# Designing a minibinder for a viral TLC domain-containing protein

The target is a TLC domain-containing protein from a viral metagenome.

Target sequence: METFIALISVTSFTALFSMLDRALTYKGFEGVYYIVHSLHNAAIVLTTIPDLYHTFTDLYHVDTYPPNYLAIQLCFALHLYHVALYYPKFRFDDWLHHILMVGLALPIGSLEMSHTFTGLSLFFTTGLPGGIDYALLALNRNGLITRNTEKGINTFLNVWIRSPGCCGMAALGIASMLSSPDHFSILALVPCILNYWNGQYFMKQVVEDYANLNR

Starting binder: GLSFKERAIDAFNEMLDLLDNGEAPDVDAILKKYGVDVEDFFSFPYHSYSDDIKDIIDDLEEKYKAKKAAQ

Predicted complex (target, then binder):
Amino acid sequence: METFIALISVTSFTALFSMLDRALTYKGFEGVYYIVHSLHNAAIVLTTIPDLYHTFTDLYHVDTYPPNYLAIQLCFALHLYHVALYYPKFRFDDWLHHILMVGLALPIGSLEMSHTFTGLSLFFTTGLPGGIDYALLALNRNGLITRNTEKGINTFLNVWIRSPGCCGMAALGIASMLSSPDHFSILALVPCILNYWNGQYFMKQVVEDYANLNR
Amino acid sequence: GLSFKERAIDAFNEMLDLLDNGEAPDVDAILKKYGVDVEDFFSFPYHSYSDDIKDIIDDLEEKYKAKKAAQ
């Protein structure tokens, strides 16, 4: 039942993102992938707000809350949509990212971590900061803002919001495991480490791009 | 002297300026100006570039190859 419902949900969201992509492309919009990704990220924000609320108001009981499968399913569907429509343009690192995310990070996050921490992770990695930046990228692609404006704002978002959020989630996840050694799972270290690395890796890229753009 | 990386970044920024003004950059002319080989430019590892910059470079390469194939 749960597996069947999850399969229908992921397939339906993948189809929805793909159909939206095709409709926007037919209408002549530029940067369609950025538009779809921004809308996906808005949905991640909305579906993970309870996870943020529980973290802020009930930190010591976050493991008691029910699973938030919807955010995980949306993220899975976005990655499948990206492969389905854009695979001819994938470089090796694009394939590696998708294999690691779909094959490792999302499955382990769904099985081995508190869903509150998974939701917190998704909020920062593919939610609010990235959602704002994908909207800015779409605006730039349609000539509404400059690239330098987008890179400057995204540098702020990464330095002050995205990276600290990713690192904070990783720290909370690791601290939780150390506080309950009988429930320690070596596999849950994987999404914590990847979340820390993701935050740092993308922040470095954004800061360097901004610096290089302004040589 | 400027390093290869510095010259490649400067060449790319000139291409970006043209693209931002709605102009198609003359890739061969720009790369010659900065002393950057075209094969080295497009094969340069982009681990320091974000994914959106990589997308722009891939699009430039696609158009460049299409232009050469049409000659």

All structures here are computed, and all outcomes are predictions from the modelled interface rather than measurements.

## The binder's loop and helix 4, near target R91

Binder D51, in helix 4, sits close to the like charges of target D93 and D94. Judge the D51S variant: does binding drop?

Prediction: Yes, sharply. No reliable docked arrangement emerges. Removing a repulsion ought to help, so the starting contacts do not explain this.

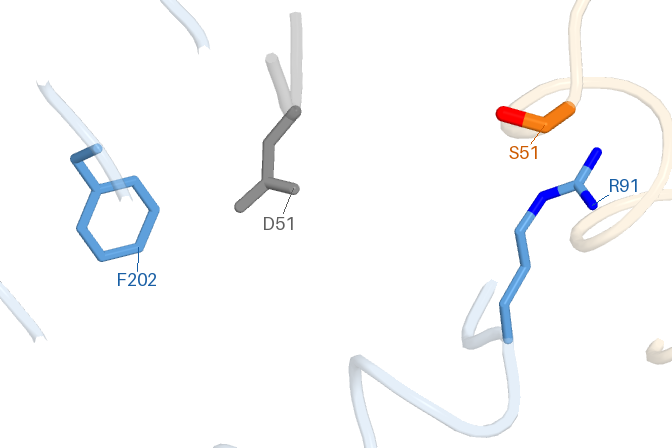
D51S is overlaid on the earlier pose near target R91 and F202, with the old side chain gray, the new one orange and target residues blue. Only one of the repeated predictions is pictured each time, with dashes for its possible hydrogen bonds; the text counts only contacts that most of the models share.

Binder Y46, in the loop, rests against target R91. What is the expected affinity change for Y46F?

Prediction: A large decrease, with no dependable placement on the target. Phenylalanine keeps the ring, which suggests that the hydroxyl matters.

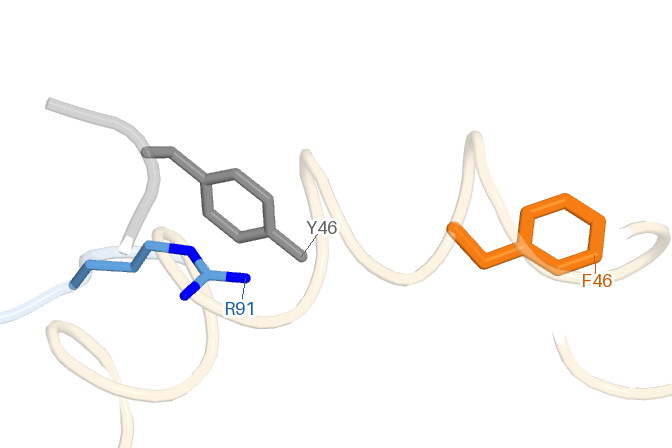
Y46F is overlaid on the earlier pose beside target R91.

Binder Y49 hydrogen-bonds through its backbone to target Q205, while binder E61 pairs with target R91. If we make Y49F and E61M along with Y46F, do we lose affinity?

Prediction: Yes, it falls steeply, and the docking is uncertain. Y46F does this alone, so we learn little about the other mutations.

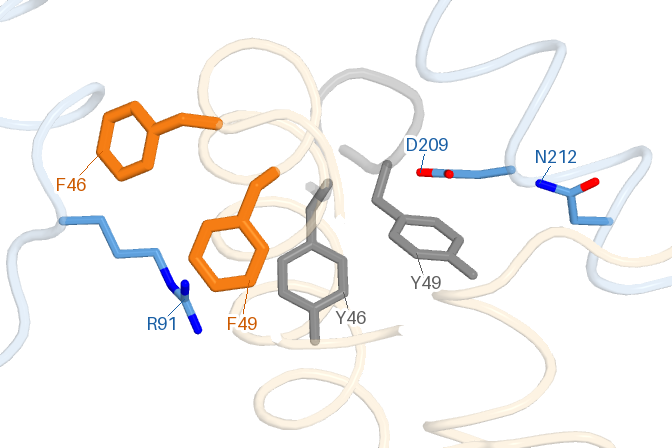
Y49F and Y46F are overlaid on the earlier pose with target R91, D209 and N212.

Binder S48, also in the loop, grazes target Q205, E208 and D209. Does S48D weaken binding?

Prediction: No, it strengthens it, and this becomes the working design. Aspartate only brushes target Q205 and E208, so its direct contacts leave the gain unexplained.

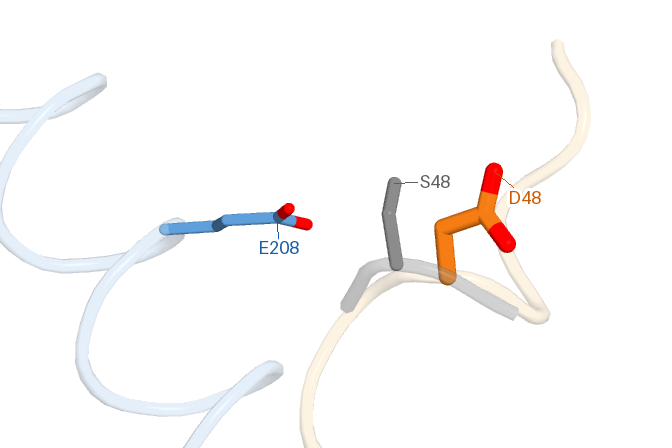
S48D is shown beside target E208.

Binder L31, in helix 2, makes no lasting contact with the target. Good or bad for binding: L31A?

Prediction: Neither, and the mutation is not kept. Alanine also stays clear of the target, which probably explains the tolerance, although binder Y49 now leans on target N212.

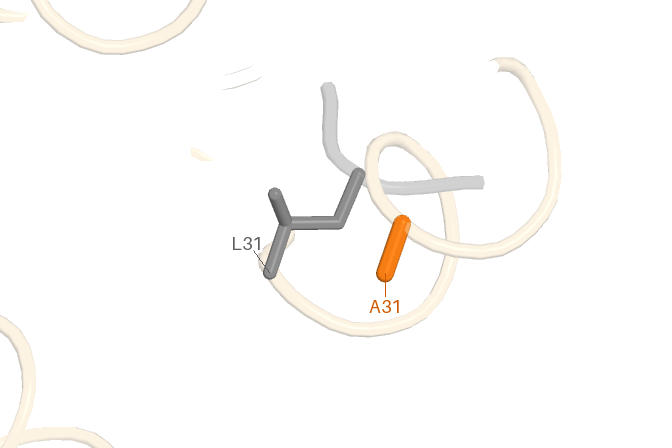
L31A is shown with no target residue near enough to draw.

In the working design, binder Y46 no longer touches the target consistently. Judge the Y46W variant: does binding drop?

Prediction: Yes, greatly. Tryptophan finds no steady contact either. Binder D48 gains a backbone hydrogen bond to target Q205, but binder D51 and D55 lose their salt bridges to target R91, and binder I53 leaves target K151. The larger ring may disturb the loop and the helix that follows it.

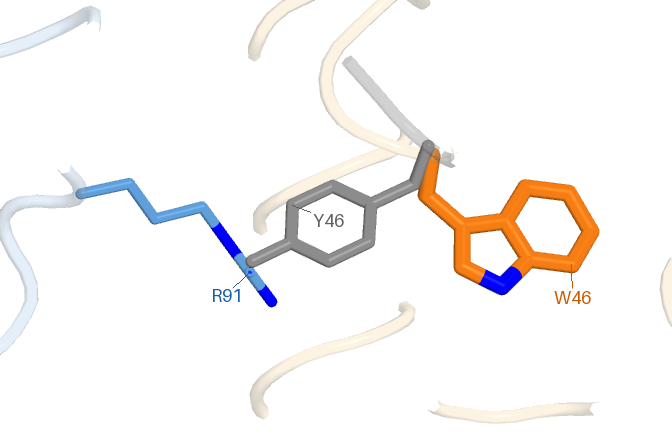
Y46W is shown near target R91.

## The loop beside target Q205

The backbone of binder Y49 hydrogen-bonds to target Q205. What is the expected affinity change for Y49H?

Prediction: A large decrease, with no convincing bound arrangement. Histidine could make the same backbone bond, so tyrosine's side chain may help position the loop.

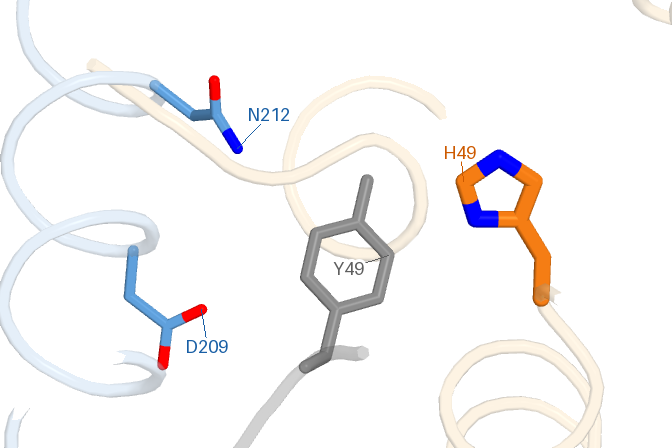
Y49H is overlaid on the earlier pose near target D209 and N212.

If we instead make Y49K at that same contact with target Q205, do we lose affinity?

Prediction: Yes, heavily, and the binder cannot be placed reliably. Even with acidic target D209 nearby, a flexible positive side chain seems a poor substitute for tyrosine.

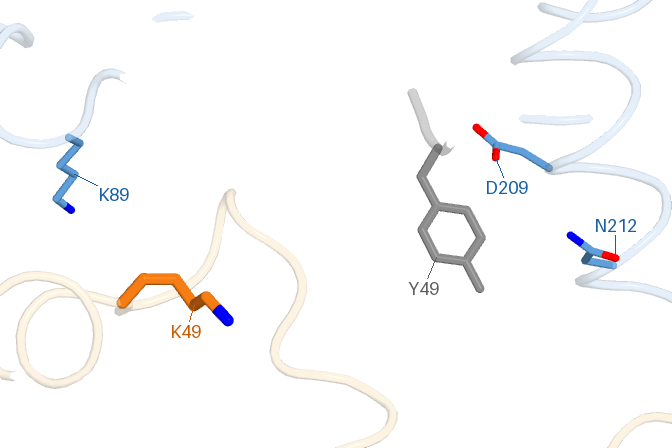
Y49K is overlaid on the earlier pose with target K89, D209 and N212.

## Contacts around target R147 and K151

Binder D20, in helix 1, forms a salt bridge with target R147, and binder S50 hydrogen-bonds to target K151 and D209. Does combining D20N and S50A weaken binding?

Prediction: Yes, severely, leaving no trustworthy model of the complex. Losing the charge, the hydroxyl or both could be responsible.

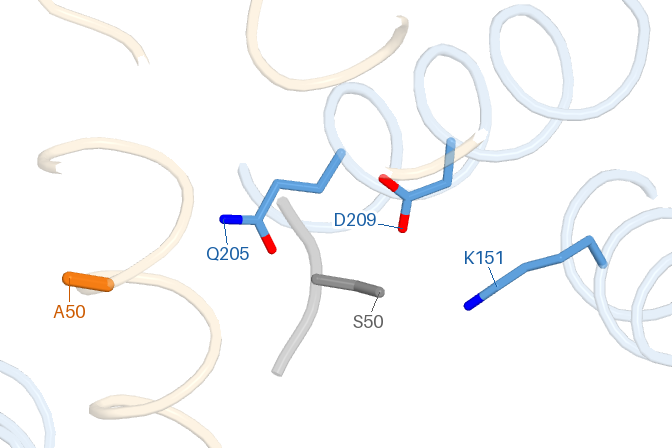
S50A is overlaid on the earlier pose among target K151, Q205 and D209.

Binder L2 skims target R215, and binder I53 lies against target K151. Binder D52 touches target L137 and pairs with K151, close to acidic E150 and D209. Good or bad for binding: L2D, D52I and I53Y together?

Prediction: Very bad, with no settled placement. Removing a salt bridge while adding bulk may suit this charged patch poorly, though no single mutation can be blamed.

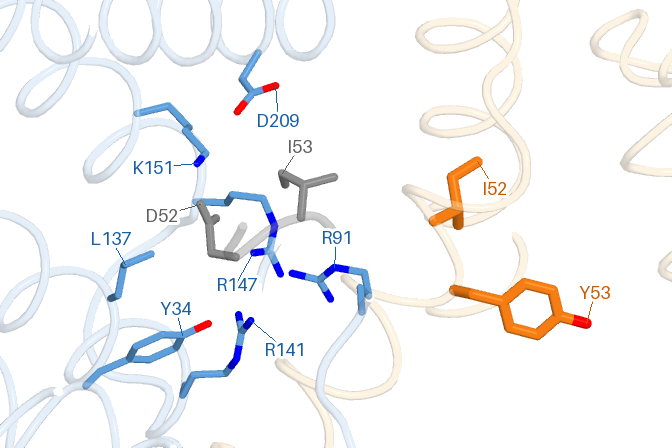
I53Y and D52I are overlaid on the earlier pose among target Y34, R91, L137, R141, R147, K151 and D209.

Binder L2 still grazes target R215, and binder D20 pairs with target R147. Judge the variant with L2K and D20R: does binding drop?

Prediction: Yes, steeply, and the docking becomes unreliable. Both mutations put positive charge near target arginines, so repulsion is a plausible cause.

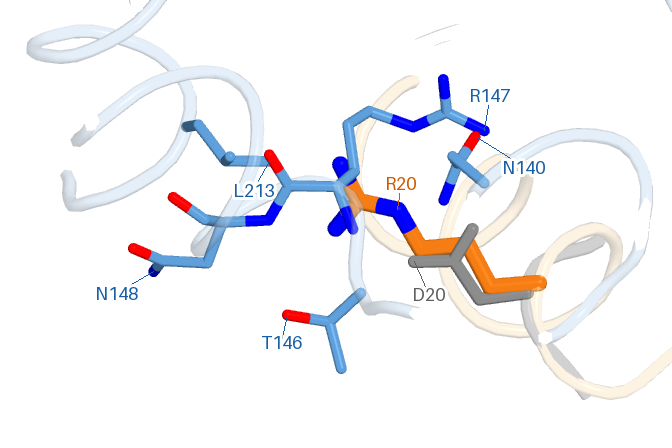
D20R is overlaid on the earlier pose near target N140, T146, R147, N148 and L213.

Binder K5 and M15, in helix 1, have no stable target contacts, whereas binder I53 rests on target K151. What is the expected affinity change for K5S, M15I and I53S together?

Prediction: An increase, and all three enter the working design. Binder S5 and I15 stay off the target, and S53 just reaches target D209. The binder shifts, and its Y46 now presses against and hydrogen-bonds to target D209. Lost are the bonds from binder Y49's backbone to target Q205, binder S50 to target D209, and binder D51 to target R91. A smaller residue at 53 may allow this reseating, but its effect is not isolated.

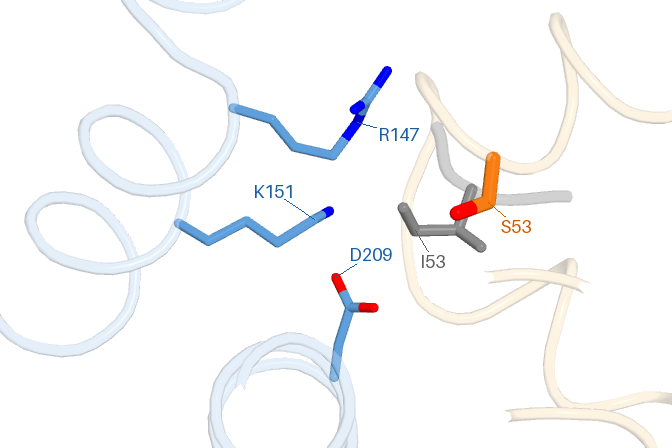
I53S is shown with target R147, K151 and D209.

## The loop along target E208 and D209, and its flanking helices

Binder D10 pairs with target R215, and binder S50 hydrogen-bonds to target K151. Binder D48 now pairs with target R91, close to acidic D93. If we make D10F, D48S and S50D, do we lose affinity?

Prediction: Yes, it falls. The binder moves, and its Y46 trades target D209 for R91. Binder S48 hydrogen-bonds to target E208 and the backbone of D209, while binder F10 rests on target R215 without a salt bridge. Binder D50 pairs with target K151 but sits near acidic E150 and D209. That repulsion and the lost salt bridges may outweigh the gains.

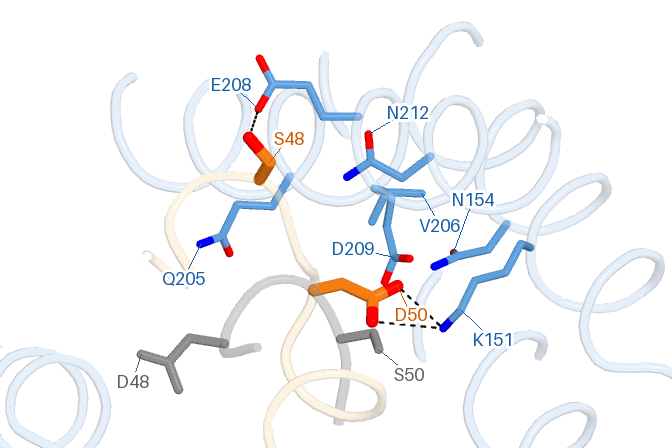
S50D and D48S are shown with target K151, N154, Q205, V206, E208, D209 and N212.

Binder Y46 hydrogen-bonds to target D209 and lies against it and N212. Binder Y49 lies along target Q205, E208 and D209, hydrogen-bonding to E208. Does combining Y46R and Y49L weaken binding?

Prediction: Yes, it does. Arginine finds no lasting partner, and leucine only skims the surface. As the binder shifts, its D20 swaps the salt bridge with target R147 for hydrogen bonds, and its D48 loses target R91. The tyrosines' mix of broad rings and hydroxyls is probably hard to replace.

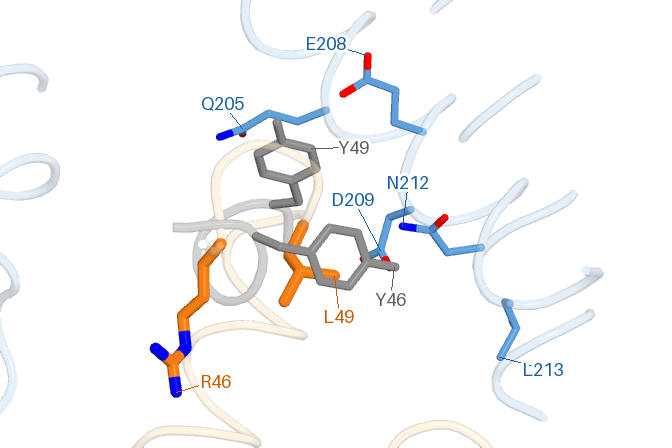
Y49L and Y46R are shown with target Q205, E208, D209, N212 and L213.

Binder L16 rests against target R147, with which binder D52 now forms a salt bridge. Good or bad for binding: L16F with D52W?

Prediction: Very bad, with no credible docking. Larger rings may crowd this arginine, and the acid that paired with it is gone.

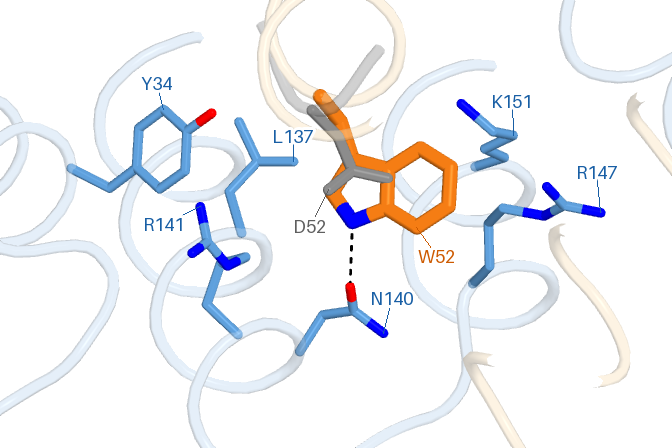
D52W is shown among target Y34, L137, N140, R141, R147 and K151.

Binder F44 brushes target R91, while binder Y49 still lines target Q205, E208 and D209 and hydrogen-bonds to E208. Judge the variant with F44V and Y49H: does binding drop?

Prediction: Yes, substantially. Valine has no steady contact, and histidine only grazes target Q205. The binder repositions, its D51 regaining target R91 but its Y46 losing target D209. The earlier result for Y49H alone makes histidine the likelier cause.

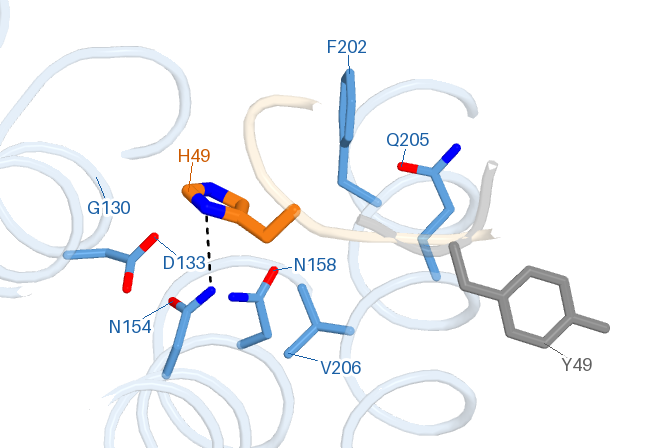
Y49H is shown with the old binder overlaid on the new pose, near target G130, D133, N154, N158, F202, Q205 and V206.

Binder D48 pairs with target R91 near acidic D93, and binder I57, in helix 4, lightly touches target R91. What is the expected affinity change for D48S with I57F?

Prediction: An increase, and both mutations are kept. Binder S48 hydrogen-bonds to target E208 and, through its backbone, to D209 and N212. Binder F57 has no consistent target contact. The binder shifts, so that its Y46 releases target D209, its S50 bonds there instead, and its Y49 settles on target N212. Neutral serine plausibly suits this acidic stretch, but D48S also appears in a variant that fares worse, so it cannot take sole credit.

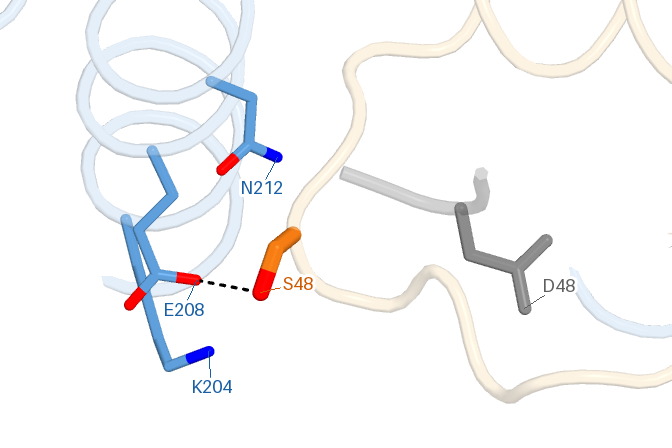
D48S is shown with the old binder overlaid on the new pose, near target K204, E208 and N212.

## What the target asks of a binder

That last variant is the best overall, with a confidently modelled interface and much stronger predicted binding than the start. It carries K5S, M15I, I53S and I57F, and position 48 is serine again.

Final binder: GLSFSERAIDAFNEILDLLDNGEAPDVDAILKKYGVDVEDFFSFPYHSYSDDSKDIFDDLEEKYKAKKAAQ

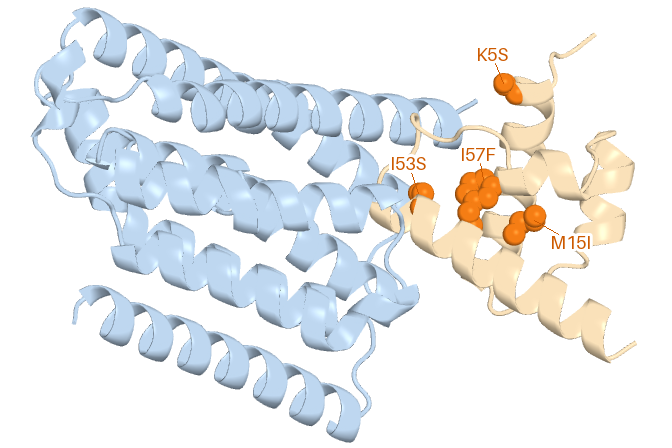
The final complex shows the target in pale blue, the binder in pale orange and side chains that differ from the start as orange spheres.

The predictions favor acids facing the target's basic residues. Binder E6 and D10 pair with target R215, binder D20 with target R147, binder D52 with target K151, and binder D51, D55 and D58 with target R91. Binder K54 supplies the opposite charge for target D93. In helix 1, aliphatic I9 and L16 rest against target R215 and R147 respectively, while polar N13 hydrogen-bonds to the backbone of target N212.

Along target E208 and D209, the best model uses small hydrogen-bonding side chains: binder S48, S50 and S53. The predictions also favor tyrosine at binder 49, against target D209 and N212, and at 46, even though Y46 ends without a steady contact.

They argue against replacing either tyrosine or removing binder D51, despite its acidic neighbors on the target. On the weaker evidence of combined mutations, they also discourage positive charge facing target arginines, hydrophobic residues at binder 52, and alanine or aspartate at binder 50.